Minibinder designs against a phage tail protein

The target is a phage tail protein from Pseudomonadota.

Target sequence: MTPPGTKLHRPIVRGEHTITHLQLREPSAGELRGLSLSELLQMQTTALVTLLPRVTEPPITKPEASALSAADLIALGGEVLGFLVPDQVAAMTAQATD

Starting binder: ESVVERLIRQMERVAAIGPHSELARGALRNFRDAMRELLEEAEQGEETEEERRDKRMLRRAYREIERLLAS

Computed backbone of the complex, before any changes:
């Protein structure tokens, strides 16, 4: 059974199909090719639009990634941050709010 | 969890890393821009109770981001 993934604020329409959820997976080194880790950590639009086609399930195209609402793009970028900055960062975050 | 709630949770995670670092501030500006777009869409949309709650949360989060960026 596959988890449903991230729900999109504006679903992607492909003719008769509608993609309502995208599941992200951890990028490989090849999937990060041509991308700055700094740009991804800042969630820059061009970096995210380039990466998402490589790591989404179902895979989306670059035009589809470019057409995402800003909310969806940034929410998916937050999921990418979780892969690039592991649980150690989450623990530091919990301490910082103390 | 709605898109709005997810965005706010992720924004808080970034802010807790260190809102004065250039990396975190870059991400916060992107959160600000995304929340602005959502608020603009909400001004044009039908207002259900869920949409009103989301707008309140978005406005609060938007002000918090601006406060953090101004500090």
């Amino acid at each position: 059974m596959t988890p449903p993934g991230t729900k999109l604020h504006r679903p992607i329409v492909r003719g008769e199909h509608t993609i309502t959820h995208l599941q992200l997976r951890e990028p490989s080194a090849g999937e990060l090719r041509g991308l700055s880790l700094s740009e991804l950590l800042q969630m820059q639009t061009t970096a995210l639009v380039t990466l998402l086609p490589r790591v989404t399930e179902p895979p989306i195209t670059k035009p589809e990634a470019s057409a995402l609402s800003a909310a969806d793009l940034i929410a998916l970028g937050g999921e990418v941050l979780g892969f690039l900055v592991p649980d150690q960062v989450a623990a530091m975050t919990a301490q910082a709010t103390d | 969890e709605s898109v709005v709630e997810r965005l706010i949770r992720q924004m808080e995670r970034v802010a807790a890393i260190g809102p004065h670092s250039e990396l975190a501030r870059g991400a916060l500006r992107n959160f600000r821009d995304a929340m602005r777009e959502l608020l603009e869409e909400a001004e044009q949309g039908e207002e259900t109770e869920e949409e009103r709650r989301d707008k309140r949360m978005l406005r609060r989060a938007y002000r918090e981001i601006e406060r953090l960026l101004a500090s």

Every structure and outcome here reflects how a predictive model sees the interface, and none comes from an experiment.

Design 1. Q: What does L7R+E12S+E37K do to the starting binder? A: It is predicted to impair binding. The binder's first helix trades a hydrophobic leucine for arginine and loses an acid, while its second helix has a charge reversed. Neither version is placed reliably on the target, so contacts cannot explain the result. The start remains the running best.

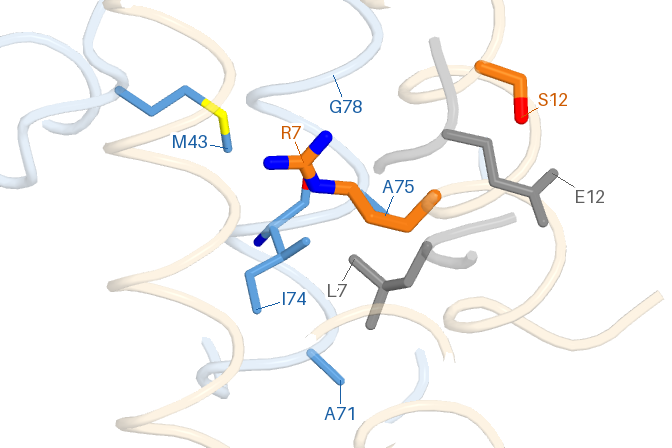
L7R and E12S, with old side chains in gray, new ones in orange, and target Met43, Ala71, Ile74, Ala75 and Gly78 in blue. Dashes in these pictures mark polar contacts in a single prediction; the discussion ignores those that don't recur across predictions.

Design 2. Q: How does G26A, in the binder's second helix, fare? A: It is predicted to be neutral and is not kept. Alanine generally suits a helix better than glycine, but the binder's placement stays uncertain with either.

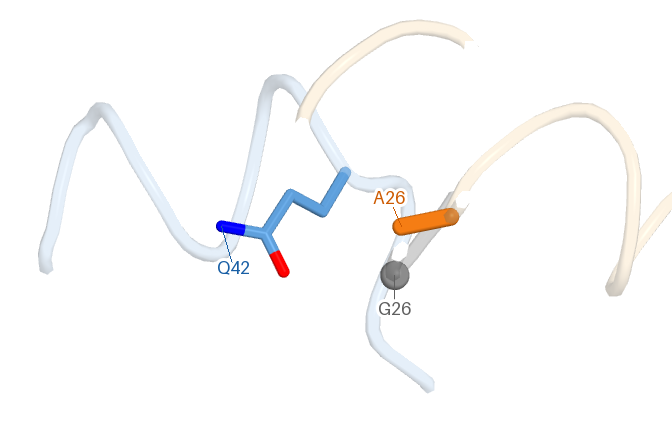
G26A beside target Gln42.

Design 3. Q: What follows from A34S, further along that helix? A: The swap is expected to reduce affinity and is dropped. Serine adds a hydroxyl and favors helices less than alanine. Either could matter, though there is no dependable model of the complex to show it.

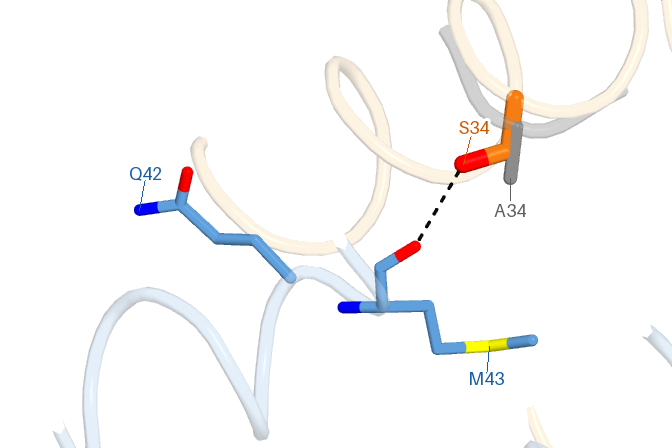
A34S with target Gln42 and Met43, the two binders superimposed.

Design 4. Q: What about I17L+A34R, with a swap in each helix? A: This design is expected to be a weaker binder than the start. Binder position 17 changes only its branching, whereas 34 becomes long and positively charged. Their effects cannot be separated, and the docking remains unclear.

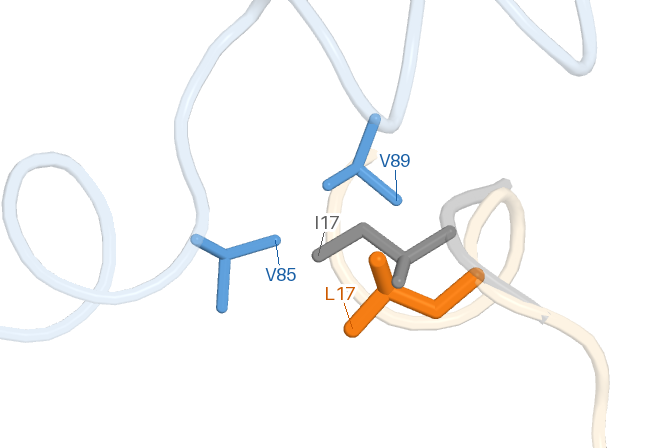
I17L with target Val85 and Val89, the two binders superimposed.

Design 5. Q: How does L7V compare with the running best? A: It is predicted to be deleterious. Valine keeps this first-helix position hydrophobic, but is shorter and branches next to the backbone. Reach or helix preference may therefore count, although no trustworthy contacts confirm this.

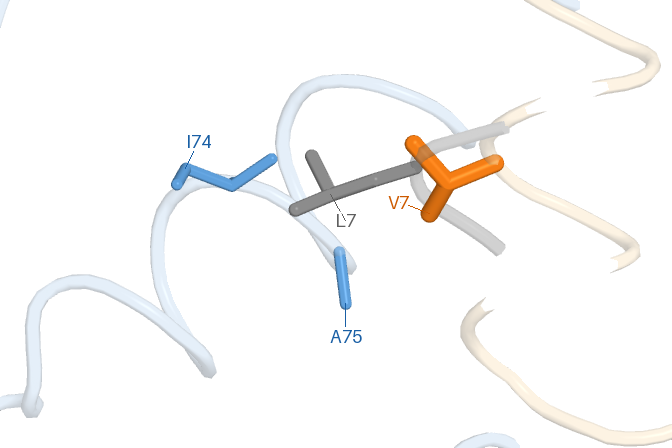
L7V with target Ile74 and Ala75, the two binders superimposed.

Design 6. Q: What is the effect of R13Q+A34T? A: The pair is predicted to impair binding, so the start stands. The first helix loses a positive charge and the second gains a polar, beta-branched residue. With the complex unresolved, the cause is open.

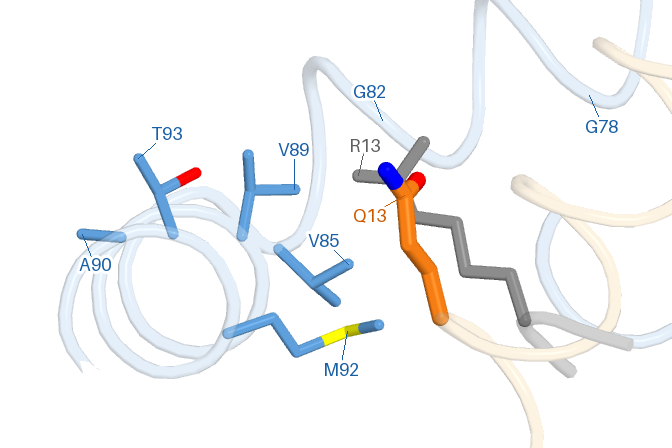
R13Q with target residues including Val85, Val89 and Met92.

Design 7. Q: What happens with L7H? A: Histidine is expected to reduce affinity. A polar ring replaces the binder's aliphatic side chain, again without a settled placement. Taken with L7V, this suggests that leucine's shape and hydrophobicity together suit the position.

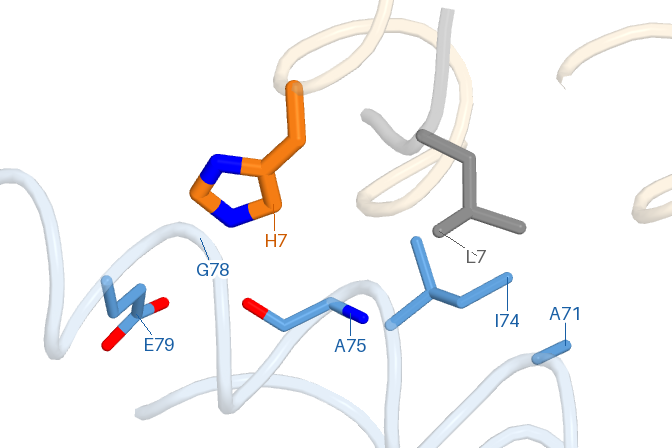
L7H with target Ala71, Ile74, Ala75, Gly78 and Glu79.

Design 8. Q: How does L7Q+A16V+E37M turn out? A: The combination is predicted to be deleterious and is set aside. Binder position 7 turns polar, 16 grows bulkier and 37 loses its charge. Losing Leu7 is a plausible cost, but it is not isolated here and no reliable contacts are available.

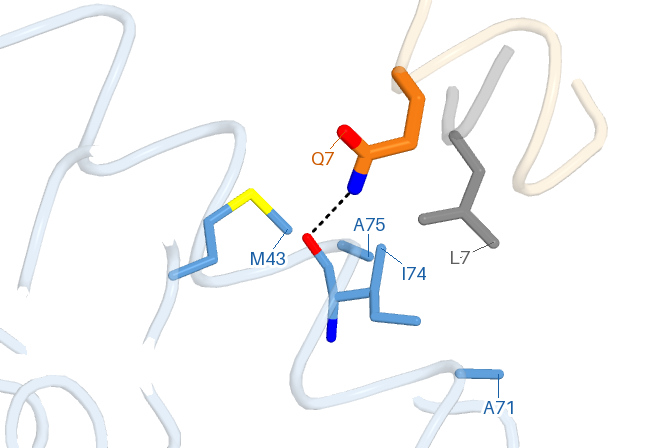
L7Q with target Met43, Ala71, Ile74 and Ala75.

Design 9. Q: What comes of L23N+A27T+E41Q, all in the second helix? A: The result is expected to be a weaker binder than the start. Binder positions 23 and 27 become polar, and 41 trades an acid for an amide. The docking is too uncertain to say which matters.

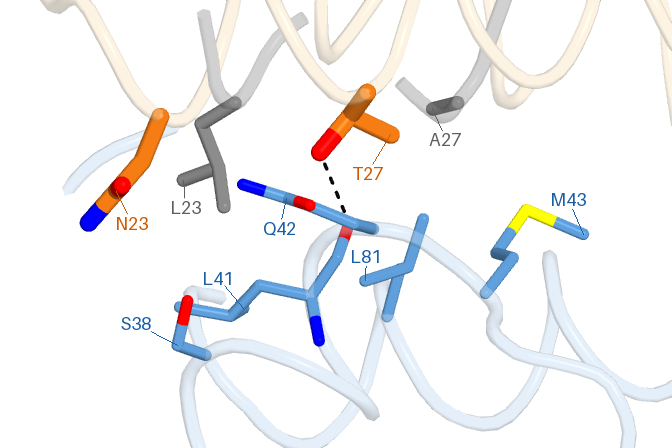
L23N and A27T with target Ser38, Leu41, Gln42, Met43 and Leu81.

Design 10. Q: What does E37V do alone? A: It is predicted to impair binding. Valine lacks glutamate's charge and hydrogen-bonding ability and is less suited to a helix. These are possible reasons only, since neither complex is well defined. Binder Glu37 stays.

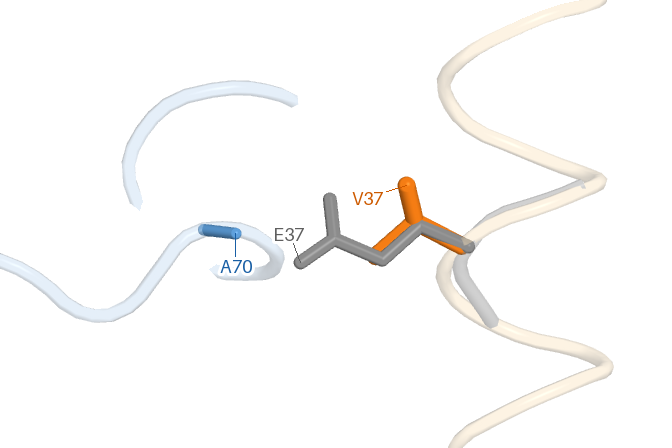
E37V with target Ala70, the two binders superimposed.

Design 11. Q: And E12L, in the first helix? A: It is predicted to be neutral and is not adopted. Exchanging this acid for a hydrophobic side chain leaves the binder's location on the target as unsettled as before.

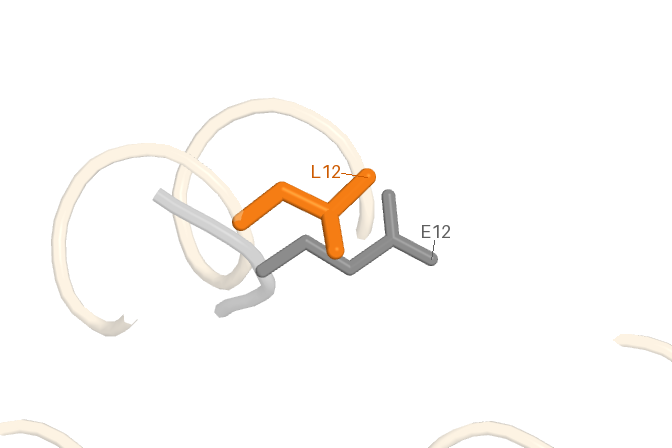
E12L, with no target residue near enough to draw.

Design 12. Q: How does L23P fare? A: Affinity is expected to stay about the same, and the start remains the running best. Proline may be tolerated because binder position 23 lies early in the second helix, but there are no firm contacts to interpret.

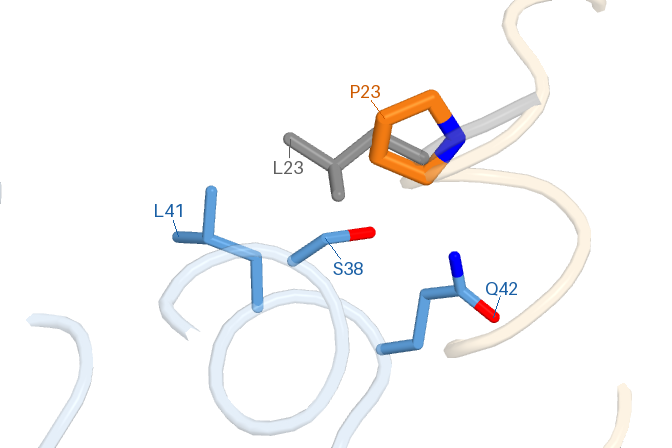
L23P with target Ser38, Leu41 and Gln42.

Design 13. Q: What is the effect of N30Q, in the second helix? A: It is expected to enhance affinity greatly, and this design becomes the running best. With Asn30 the binder has no reliable placement; with Gln30 it docks, resting that side chain against target Met43 and Ile74. Glutamine keeps the amide and adds a methylene group, which probably supplies the reach and nonpolar surface to meet this hydrophobic patch. Its greater preference for helices may also help.

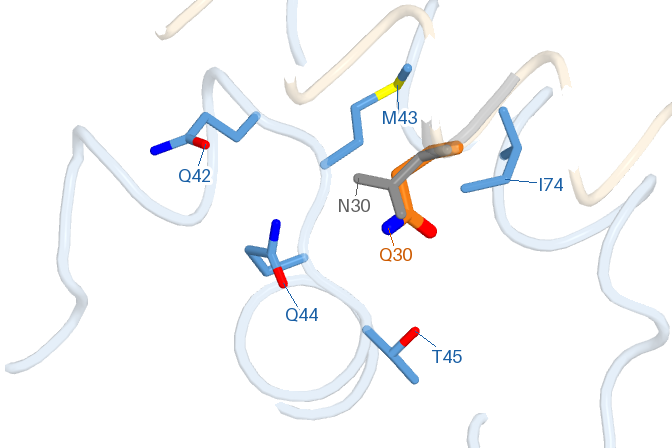
N30Q with target Gln42, Met43, Gln44, Thr45 and Ile74.

Design 14. Q: With binder Gln30 in place, what does L7N+F31Y+A34P do? A: It is predicted to be strongly deleterious and is discarded. In the running best, binder Leu7 lies against target Ala71, Ile74 and Ala75, binder Phe31 against target Met43 and Ile74, and binder Ala34 against target Ala70 and Ile74. After the swaps, the docking is no longer dependable. Asparagine probably suits the nonpolar surface poorly, and proline may distort the second helix, but no single swap can be blamed.

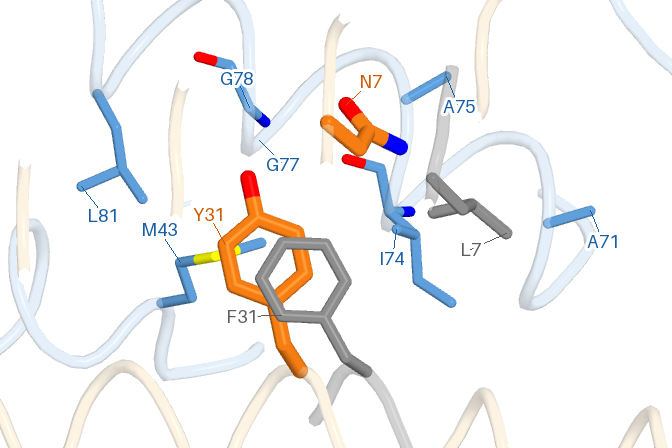
L7N and F31Y with target residues including Met43, Ala71, Ile74 and Ala75.

Design 15. Q: How does I17V+F31Y compare with the running best? A: It is predicted to improve binding, and both swaps are carried forward. Binder Ile17, in the first helix, only grazes target Val89, and the smaller Val17 makes no consistent contact in this design. Binder Tyr31 meets target Met43 and Ile74 just as phenylalanine does, keeping an aromatic ring on the patch while adding a hydroxyl. The contacts do not explain the gain or assign it to either swap. Tyrosine alone now seems an unlikely cause of the loss in design 14.

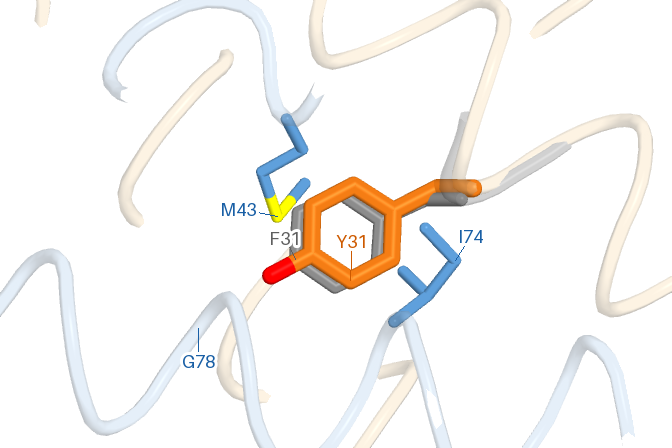
F31Y with target Met43, Ile74 and Gly78.

Design 16. Q: What follows from V3N+Q30W+A34V? A: This is expected to be a much weaker binder, and the running best is unchanged. Beforehand, binder Val3 in the first helix touches target His9 and Ala71, while binder Gln30 and Ala34 between them cover target Met43, Ala70 and Ile74. Afterwards the binder cannot be placed with confidence. Tryptophan and valine may crowd the surface around target Ile74, and asparagine may give up useful nonpolar contact, but these effects are not separated.

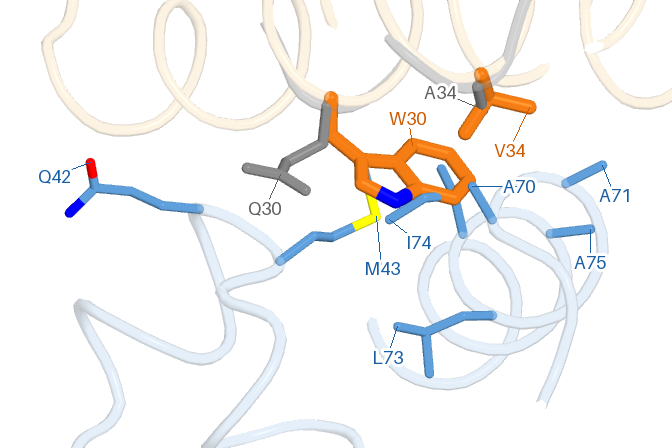
Q30W and A34V with target residues including Met43, Ala70 and Ile74, the two binders superimposed.

Design 17. Q: What happens with E37Y? A: It is expected to reduce affinity sharply and is not kept. Binder Glu37 only brushes target Ala70, whereas Tyr37 presses against target Ala70 and Ile74. Elsewhere on the second helix, however, binder Ala27 loses contact with target Gln42, and binder Ala34 with target Ala70. The bulky ring may shift the helix, gaining local contact at the expense of the overall fit.

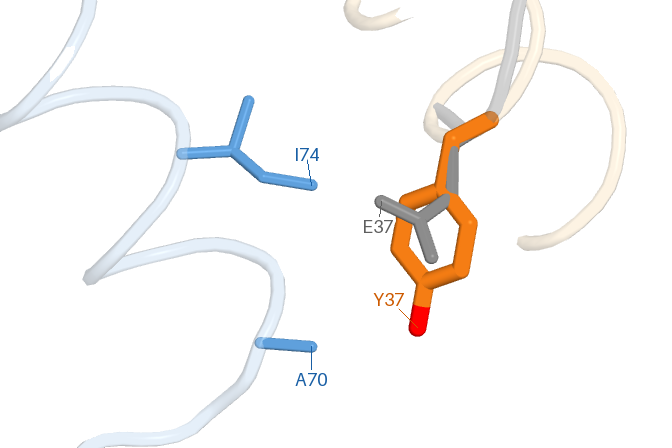
E37Y with target Ala70 and Ile74, the two binders superimposed.

Design 18. Q: How does V3A+L7Q+E41I turn out? A: It is predicted to impair binding severely, so the running best stands. Before the swaps, binder Val3 and Leu7 together cover target His9, Ala71, Ile74 and Ala75. Binder Glu41 forms a hydrogen bond to target His9 and a salt bridge with target Arg10. The new design has no well-defined placement. Alanine offers less surface, glutamine is polar, and isoleucine can make neither of glutamate's polar interactions, so any of them could contribute.

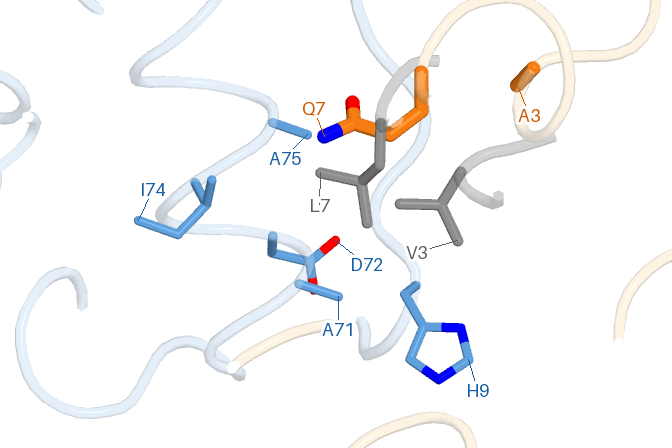
V3A and L7Q with target His9, Ala71, Asp72, Ile74 and Ala75, the two binders superimposed.

Design 19. Q: What does L23I+G26A+D33V, all in the second helix, do? A: It is predicted to be beneficial and becomes the running best. Binder Leu23 contacts target Ser38 and Gln42, whereas Ile23 nestles against target Leu41, Gln42, Met92 and Gln95. Binder Ala26 sets its methyl group against target Gln42, which glycine hardly reaches. Binder Val33 skims target Ala70, where aspartate has no lasting contact. Elsewhere, binder Val14 gains contact with target Met92 and binder Arg6 with target Glu79, although binder Glu1 also approaches that like-charged glutamate and binder Ala34 loses target Ala70. Broader packing across both helices plausibly explains the gain. No swap earns sole credit, and G26A alone is predicted to be neutral in the starting binder.

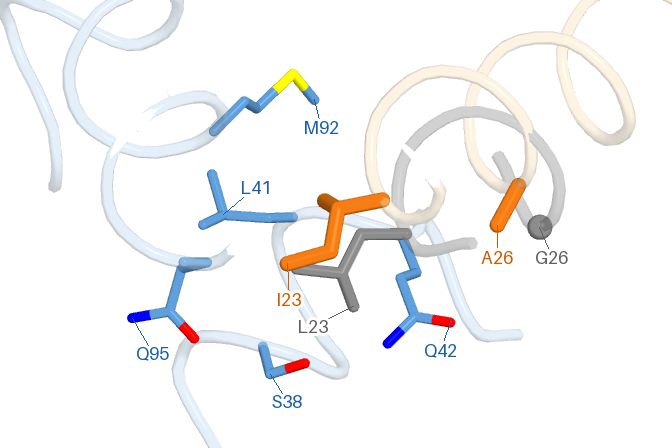
L23I and G26A with target Ser38, Leu41, Gln42, Met92 and Gln95.

The best overall is design 19, carrying I17V+L23I+G26A+N30Q+F31Y+D33V. Its interface is modelled with confidence, and it is expected to be a far stronger binder than the start.

Final binder: ESVVERLIRQMERVAAVGPHSEIARAALRQYRVAMRELLEEAEQGEETEEERRDKRMLRRAYREIERLLAS

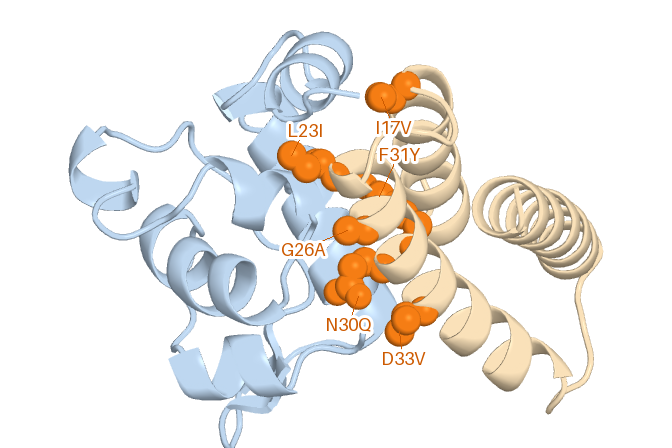
The whole final complex, with the target pale blue, the binder pale orange and side chains that differ from the start as orange spheres.

The predictions favor a binder that covers the target's nonpolar Met43, Ala71, Ile74 and Ala75 with well-fitted side chains: leucine at 7, glutamine at 30, an aromatic ring at 31 and alanine at 34. Binder Gln30 has the clearest support, and in the final model it also hydrogen bonds to the backbone of target Met43. Modest hydrophobic residues extend this surface. Binder Val3 and Leu38 meet target His9 and Ala71, binder Ala26 and Ala27 meet target Gln42, and binder Val14, Ile23 and now Val17 gather around target Met92.

Matched polar groups complete the modelled interface. Binder Glu37 hydrogen bonds to the backbone of target Ala70 and Ala71, and binder Glu41 pairs with target His9 and Arg10. Target Glu79 takes salt bridges from binder Arg6 and Arg9 and a hydrogen bond from binder Gln10, though no swap tests those positions.

The predictions argue against shortening binder Leu7 or making it polar, replacing Glu37 with valine or tyrosine, and putting serine at 34. Larger residues or proline at 34, tryptophan at 30, and the loss of Val3 or Glu41 also look unfavorable, but that evidence comes only from combined swaps.